Editing a minibinder against a cytochrome c-550-like protein

The starting design was a helical, 92-residue minibinder that sat with its third and fourth helices against the cytochrome c-550-like protein of Trichodesmium erythraeum. All structures and outcomes described here were computed, and none was measured in an experiment.

Target sequence: AVDSYVKRYLDAEIPVGIKLNKQGELKNFSAEDLSEGKQTFAKNCLNCHVGGANLVNPSVSLSLEKLKGATPPRDDLNNLVAFLRDPMIYDGSSYTLFCRQITENWMSQQEVENIAAFILRAAQKAPYWGVENVR

Starting design: SEFVELLDKLFEALENGDDEEVEKTAKKMEKVEFTKEELAYFAARMQFEADTDNDEALDKADSLFEKVLNGELEPSAEVMSELISALVEAFQ

Backbone model:
């Protein structure tokens, strides 16, 4: 079933093209794919990223601007999935312990791609996503 | 911040169906100052967490959030009361 948030706010009436790589190729995700991503995000990421914001730690929100500014950039699917599989600090110089690593035993490739696609689509479309300085 | 702490209590009370705590928390929120960022956070949280088909309640709340955040409507206890009322309706 399609999540009401995805339906109301993410403009996913037809499959959504999500940027796959830095070359700008697109991969399509259905509203159902995005809904599965939201559900998994809610279970595993909300402790730190309510509405795409940042809480105590991490210090970096999931706004599109912050995703693009990471090293390497996290605003495409492949790079965001790579981050989720092997979390790095924002400048890419070392691993971080503040974001839980998503191993292949925990989530399949499709499951982790659905989370990444949800984050990217929310960063593009969701009102008020990634608000900073809430604390 | 006091606003964010009260907001956490409000959503917890709504999730638990604790109408008395919702009303108590709402009254406190009407008296507390907040930033535009905190109000945007409130809006984002409502939109993400409301599991409802009540489009009318959500549209009302979304409209009020937008008007306050863009400067068309001054924040006030009455506006906060309307926002919380729409939120309660959306979660029912």
């Amino acid at each position: 079933a399609v999540d009401s948030y995805v339906k109301r706010y993410l403009d996913a009436e037809i499959p959504v093209g999500i940027k796959l790589n830095k070359q700008g190729e697109l991969k399509n995700f259905s509203a159902e794919d995005l809904s599965e991503g939201k559900q998994t995000f809610a279970k595993n990421c909300l402790n730190c990223h309510v509405g795409g914001a940042n809480l105590v730690n991490p210090s970096v929100s999931l706004s599109l601007e912050k995703l693009k500014g990471a090293t390497p950039p996290r605003d495409d699917l492949n790079n965001l999935v790579a981050f989720l599989r092997d979390p790095m600090i924002y400048d890419g110089s070392s691993y971080t312990l503040f974001c839980r690593q998503i191993t292949e035993n925990w989530m399949s490739q499709q499951e982790v791609e659905n989370i990444a696609a949800f984050i990217l689509r929310a960063a593009q479309k969701a009102p008020y996503w990634g608000v900073e300085n809430v604390r | 911040s006091e606003f964010v702490e009260l907001l956490d209590k409000l959503f917890e009370a709504l999730e638990n169906g604790d109408d008395e705590e919702v009303e108590k928390t709402a009254k406190k929120m009407e008296k507390v100052e907040f930033t535009k960022e905190e109000l945007a956070y409130f809006a984002a949280r409502m939109q993400f967490e409301a599991d409802t088909d009540n489009d009318e309640a959500l549209d009302k709340a979304d409209s009020l959030f937008e008007k306050v955040l863009n400067g068309e409507l001054e924040p006030s206890a009455e506006v906060m009361s309307e926002l919380i009322s729409a939120l309660v309706e959306a979660f029912q």

Binder F48 nestled among target Y5, K38, F41, A42, L46 and F118. The binder's A40, A43, A44 and L69 lay against target Y128, while its D55 paired with target R8 and its D62 hydrogen-bonded to target Y9. Below, residues belong to the binder unless marked as the target's, and each step is compared with the working design, the best one up to that point.

Step 1 combined E38M, A40F, Y41M and L69Y. E38 had grazed target V134, A40 and L69 had touched target Y128, and Y41 had spanned target V50, A53 and V134. The result was a predicted loss, and the edits were dropped. Both new rings met target Y128, but M41 kept only target V134. That thinner packing may have contributed, though no edit was isolated.

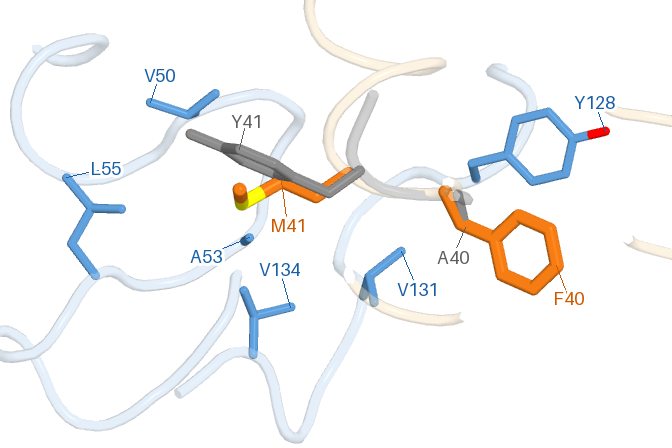
Y41M and A40F near target V50, Y128 and V134, with old side chains gray, new ones orange and target residues blue. Each close-up shows one of several predicted models, with close polar atoms joined by dashes; only those that persist from model to model count as bonds in the text.

Step 2 tried A40S and L69S beside target Y128, R45F against target V50, and D55E at the salt bridge to target R8. It ranked worse and was set aside. S40 and F45 kept their partners, but E55 lost the bridge and S69 scarcely reached target Y128, either of which could have been costly.

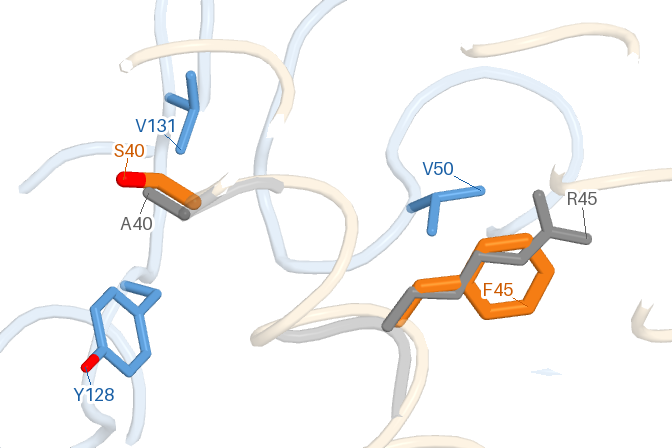
A40S and R45F with target V50, Y128 and V131.

Step 3 made E37N and R45Q in helix 3, where the old residues rested on target V131 and V50, respectively. Predicted binding was slightly improved, and both edits entered the working design. Those contacts survived, and N37 added a hydrogen bond to the backbone of target E132. An amide can donate to a backbone carbonyl whereas a carboxylate cannot, a plausible advantage, although R45Q may also have mattered.

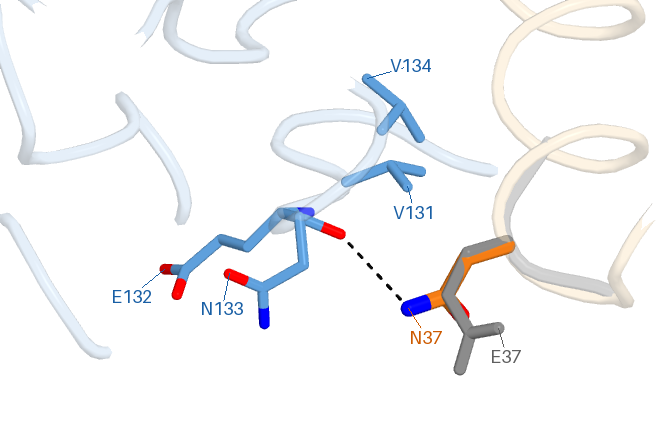
E37N beside target V131 and E132.

Step 4 introduced V4Q in helix 1, where valine leaned on target R135. Predicted binding was essentially unchanged, so valine stayed. Q4 hydrogen-bonded to the backbone of target V134, but D8 and Y41 lost their polar links to target R135, perhaps cancelling the benefit.

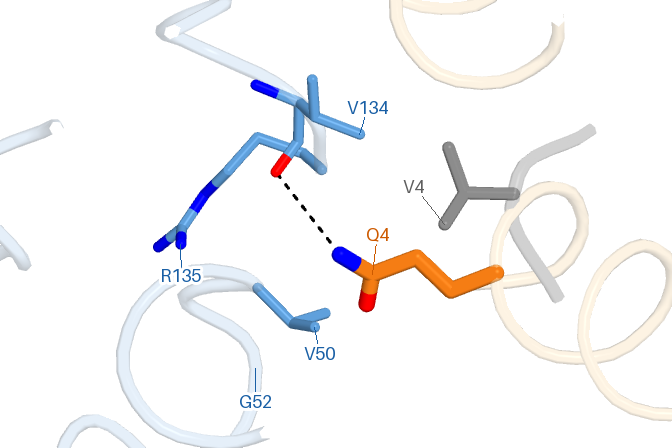
V4Q next to target V134 and R135.

In step 5, Y41Q replaced a ring that covered target V50, A53 and V134 and hydrogen-bonded to target R135. The variant ranked about level and was not kept. Q41 still touched target V50 and V134 and bonded to the backbone of the former, apparently an even trade.

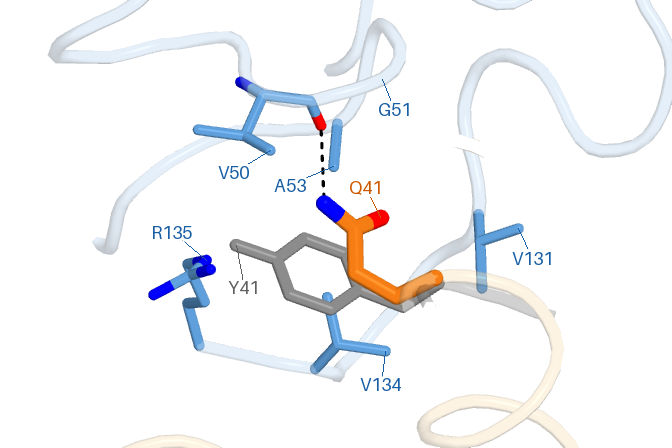
Y41Q among target V50, A53, V134 and R135.

Step 6 made E38Q in helix 3, where glutamate only brushed target V134. Predicted affinity increased, and the edit was carried forward. Q38 settled against that valine and hydrogen-bonded to its backbone. The two side chains are similar in size, so the gain probably came from exchanging a negative charge for a neutral hydrogen-bond donor, even though V4, D8 and Y41 lost contacts with target R135.

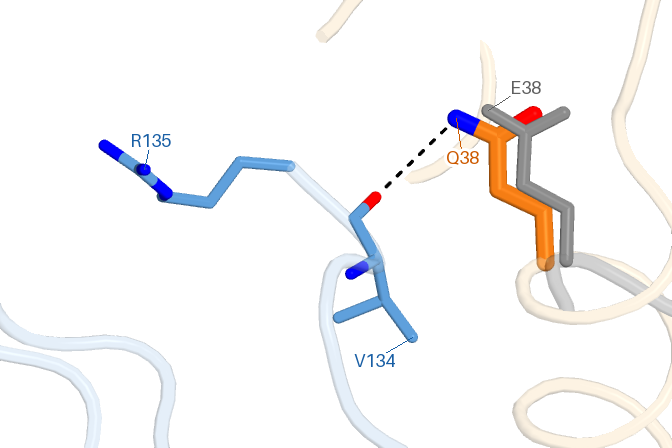
E38Q beside target V134 and R135.

Step 7 tested Y41L, with the tyrosine now lying across target V50, A53, L55 and V134. The ranking hardly moved, and tyrosine remained. L41 packed against target V50, V131 and V134, suggesting that this nonpolar patch did not require an aromatic ring.

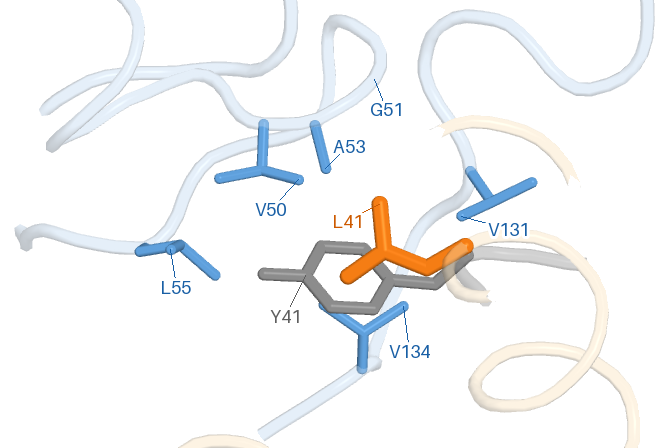
Y41L facing target V50, A53, L55, V131 and V134.

Step 8 brought together S1T, A44W, D51Q and D55W. The old residues had, in order, touched target R135, rested on target Y128, grazed target S4 and paired with target R8. The set was computed to be unfavorable and was discarded. W44 reached target L46, V50, G51 and W129 and hydrogen-bonded to target Y5, while Q51 bonded to target D3 and S4. W55 lay on target K7 and R8 but could form no salt bridge. That loss, or crowding at position 44, may have outweighed the added contacts.

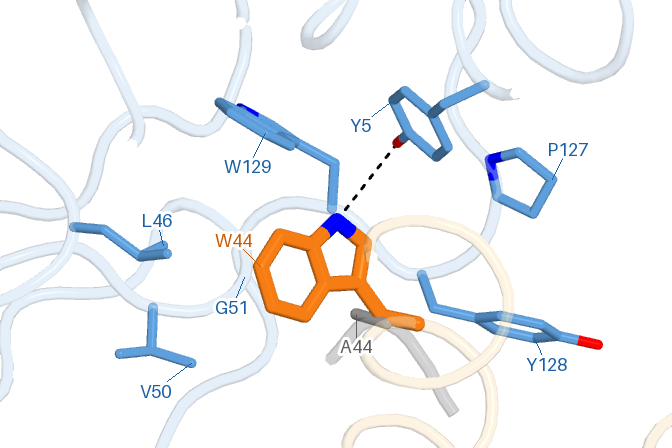
A44W amid target Y5, L46, V50, Y128 and W129.

Step 9 paired Q38E, at the backbone bond to target V134, with Q45H, against target V50. Predicted affinity decreased, so both glutamines stayed. H45 preserved its contact, whereas E38 lost the hydrogen bond and most of its packing. This fitted the inference from step 6, although histidine may have shared the blame.

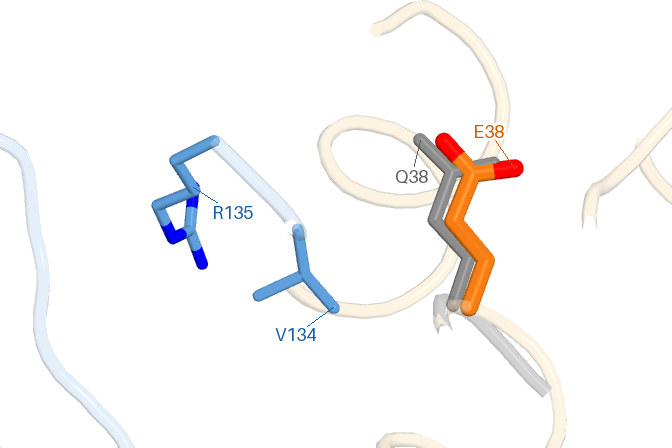
Q38E near target V134 and R135.

The edits in step 10 were Q45W, where glutamine met target V50, and F65T in helix 4, where phenylalanine skimmed target Y128. Predicted binding was reduced, and neither was retained. W45 stayed on target V50 and T65 packed against target Y128, so the local contacts offered no clear explanation. Elsewhere, A50 lost a backbone bond to target S4, but that had also happened in step 5 without penalty.

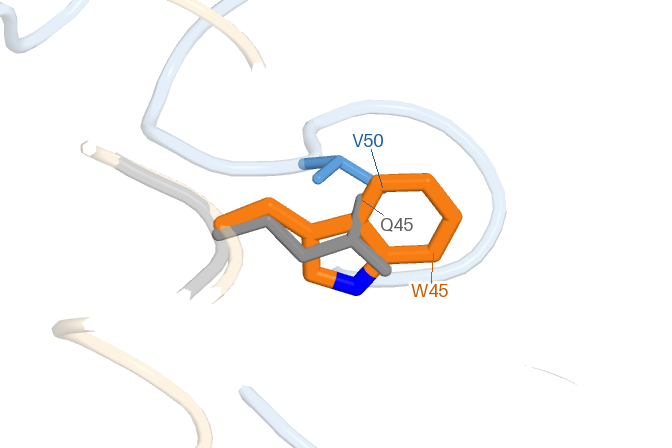
Q45W against target V50.

Step 11 applied Y41E, A43F, A44F and F48D along helix 3. Y41 had covered the patch around target V50, both alanines had met target Y128, and F48 had filled the largely hydrophobic pocket among the target's helices. A large predicted loss followed, leaving the working design as it was. The binder could not be placed reliably, so its new contacts were unknown. Putting charges on nonpolar surfaces and rings where alanines had fitted probably disrupted the interface.

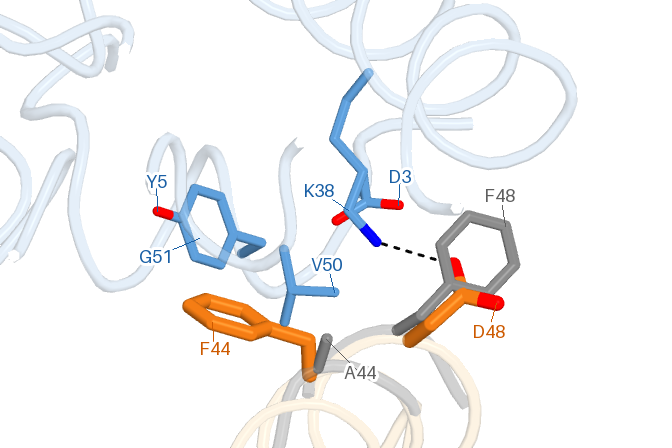
F48D and A44F, with the old binder laid onto the new pose, near target Y5, K38 and V50.

Step 12 combined D19Y, E33P, Y41L and L69I. D19 in helix 2 and E33 in a loop had no lasting target contact, while Y41 covered target V50, A53, L55 and V134, and L69 touched target Y128. A slight predicted gain made this the working design. L41 held target V50 and V134, I69 stayed on target Y128, and Y19 and P33 found no steady partner. The contacts did not explain the gain. Since Y41L alone had been neutral, the other edits or their combination presumably contributed.

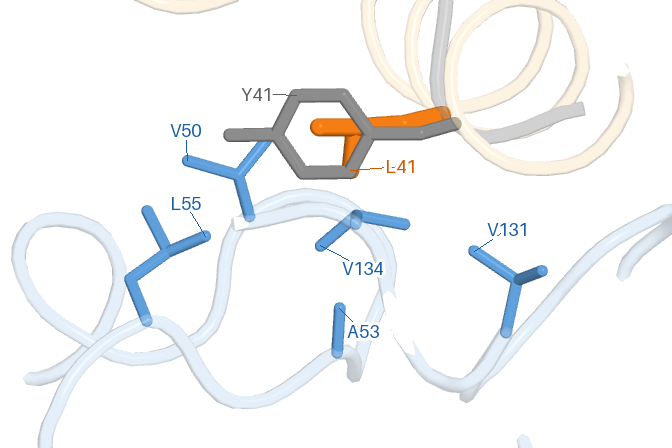
Y41L with target V50, A53, L55 and V134.

Step 13 made E5D in helix 1 and A57V in helix 4, at positions without persistent target contact. Predicted affinity stayed about the same, and the edits were left behind. Neither new residue engaged the target steadily, which likely accounted for the lack of effect.

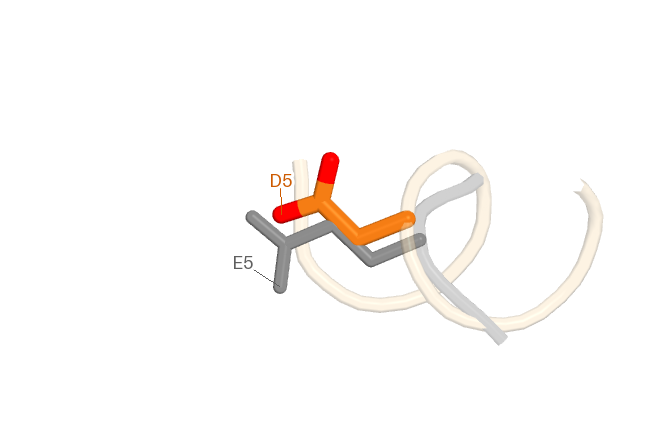
E5D, with no target residue close enough to be drawn.

Step 14 tried V4I, N37E, L41Y and D55E. V4 had brushed target V134, N37 had touched target V131 and bonded to the backbone of target E132, L41 had met target V50 and V134, and D55 had paired with target R8. The variant ranked slightly worse and was not adopted. I4 and Y41 packed more extensively, and this time E55 kept the salt bridge, but E37 lost the backbone bond. That loss was a plausible cause, consistent with step 3.

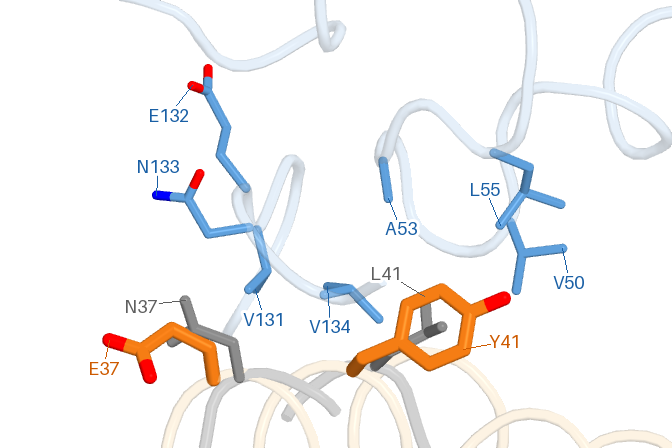
L41Y and N37E near target V50, V131, E132 and V134.

The best design overall came from step 12. It carried D19Y, E33P, E37N, E38Q, Y41L, R45Q and L69I, ranked far better than the start, and had a confidently predicted interface.

Final design: SEFVELLDKLFEALENGDYEEVEKTAKKMEKVPFTKNQLALFAAQMQFEADTDNDEALDKADSLFEKVINGELEPSAEVMSELISALVEAFQ

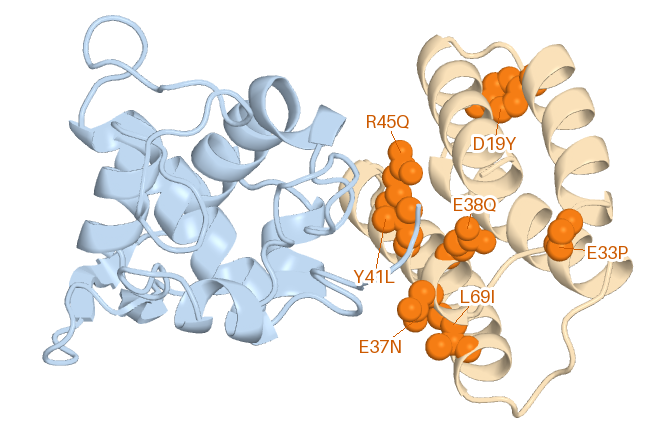
The whole final complex, with the target pale blue, the binder pale orange and side chains that differ from the start as orange spheres.

The predictions favor a binder whose third helix offers neutral amides to the backbone of the target's C-terminal loop: Q38 for target V134, the best-supported edit, and N37 for target E132. Position 41 accepts leucine, tyrosine or glutamine, each reaching both target V50 and V134, with Q45 also resting on target V50.

The favored designs also keep F48 in the hydrophobic pocket, alanines at 40, 43 and 44 and leucine or isoleucine at 69 against target Y128, and aspartates at 55, 59 and 62 facing target R8 and Y9, although none of these was tested alone. The predictions argue against acids at 37 and 38 and, on the evidence of combined edits, against charge in the F48 pocket or bulky rings at 40, 43, 44 and 45.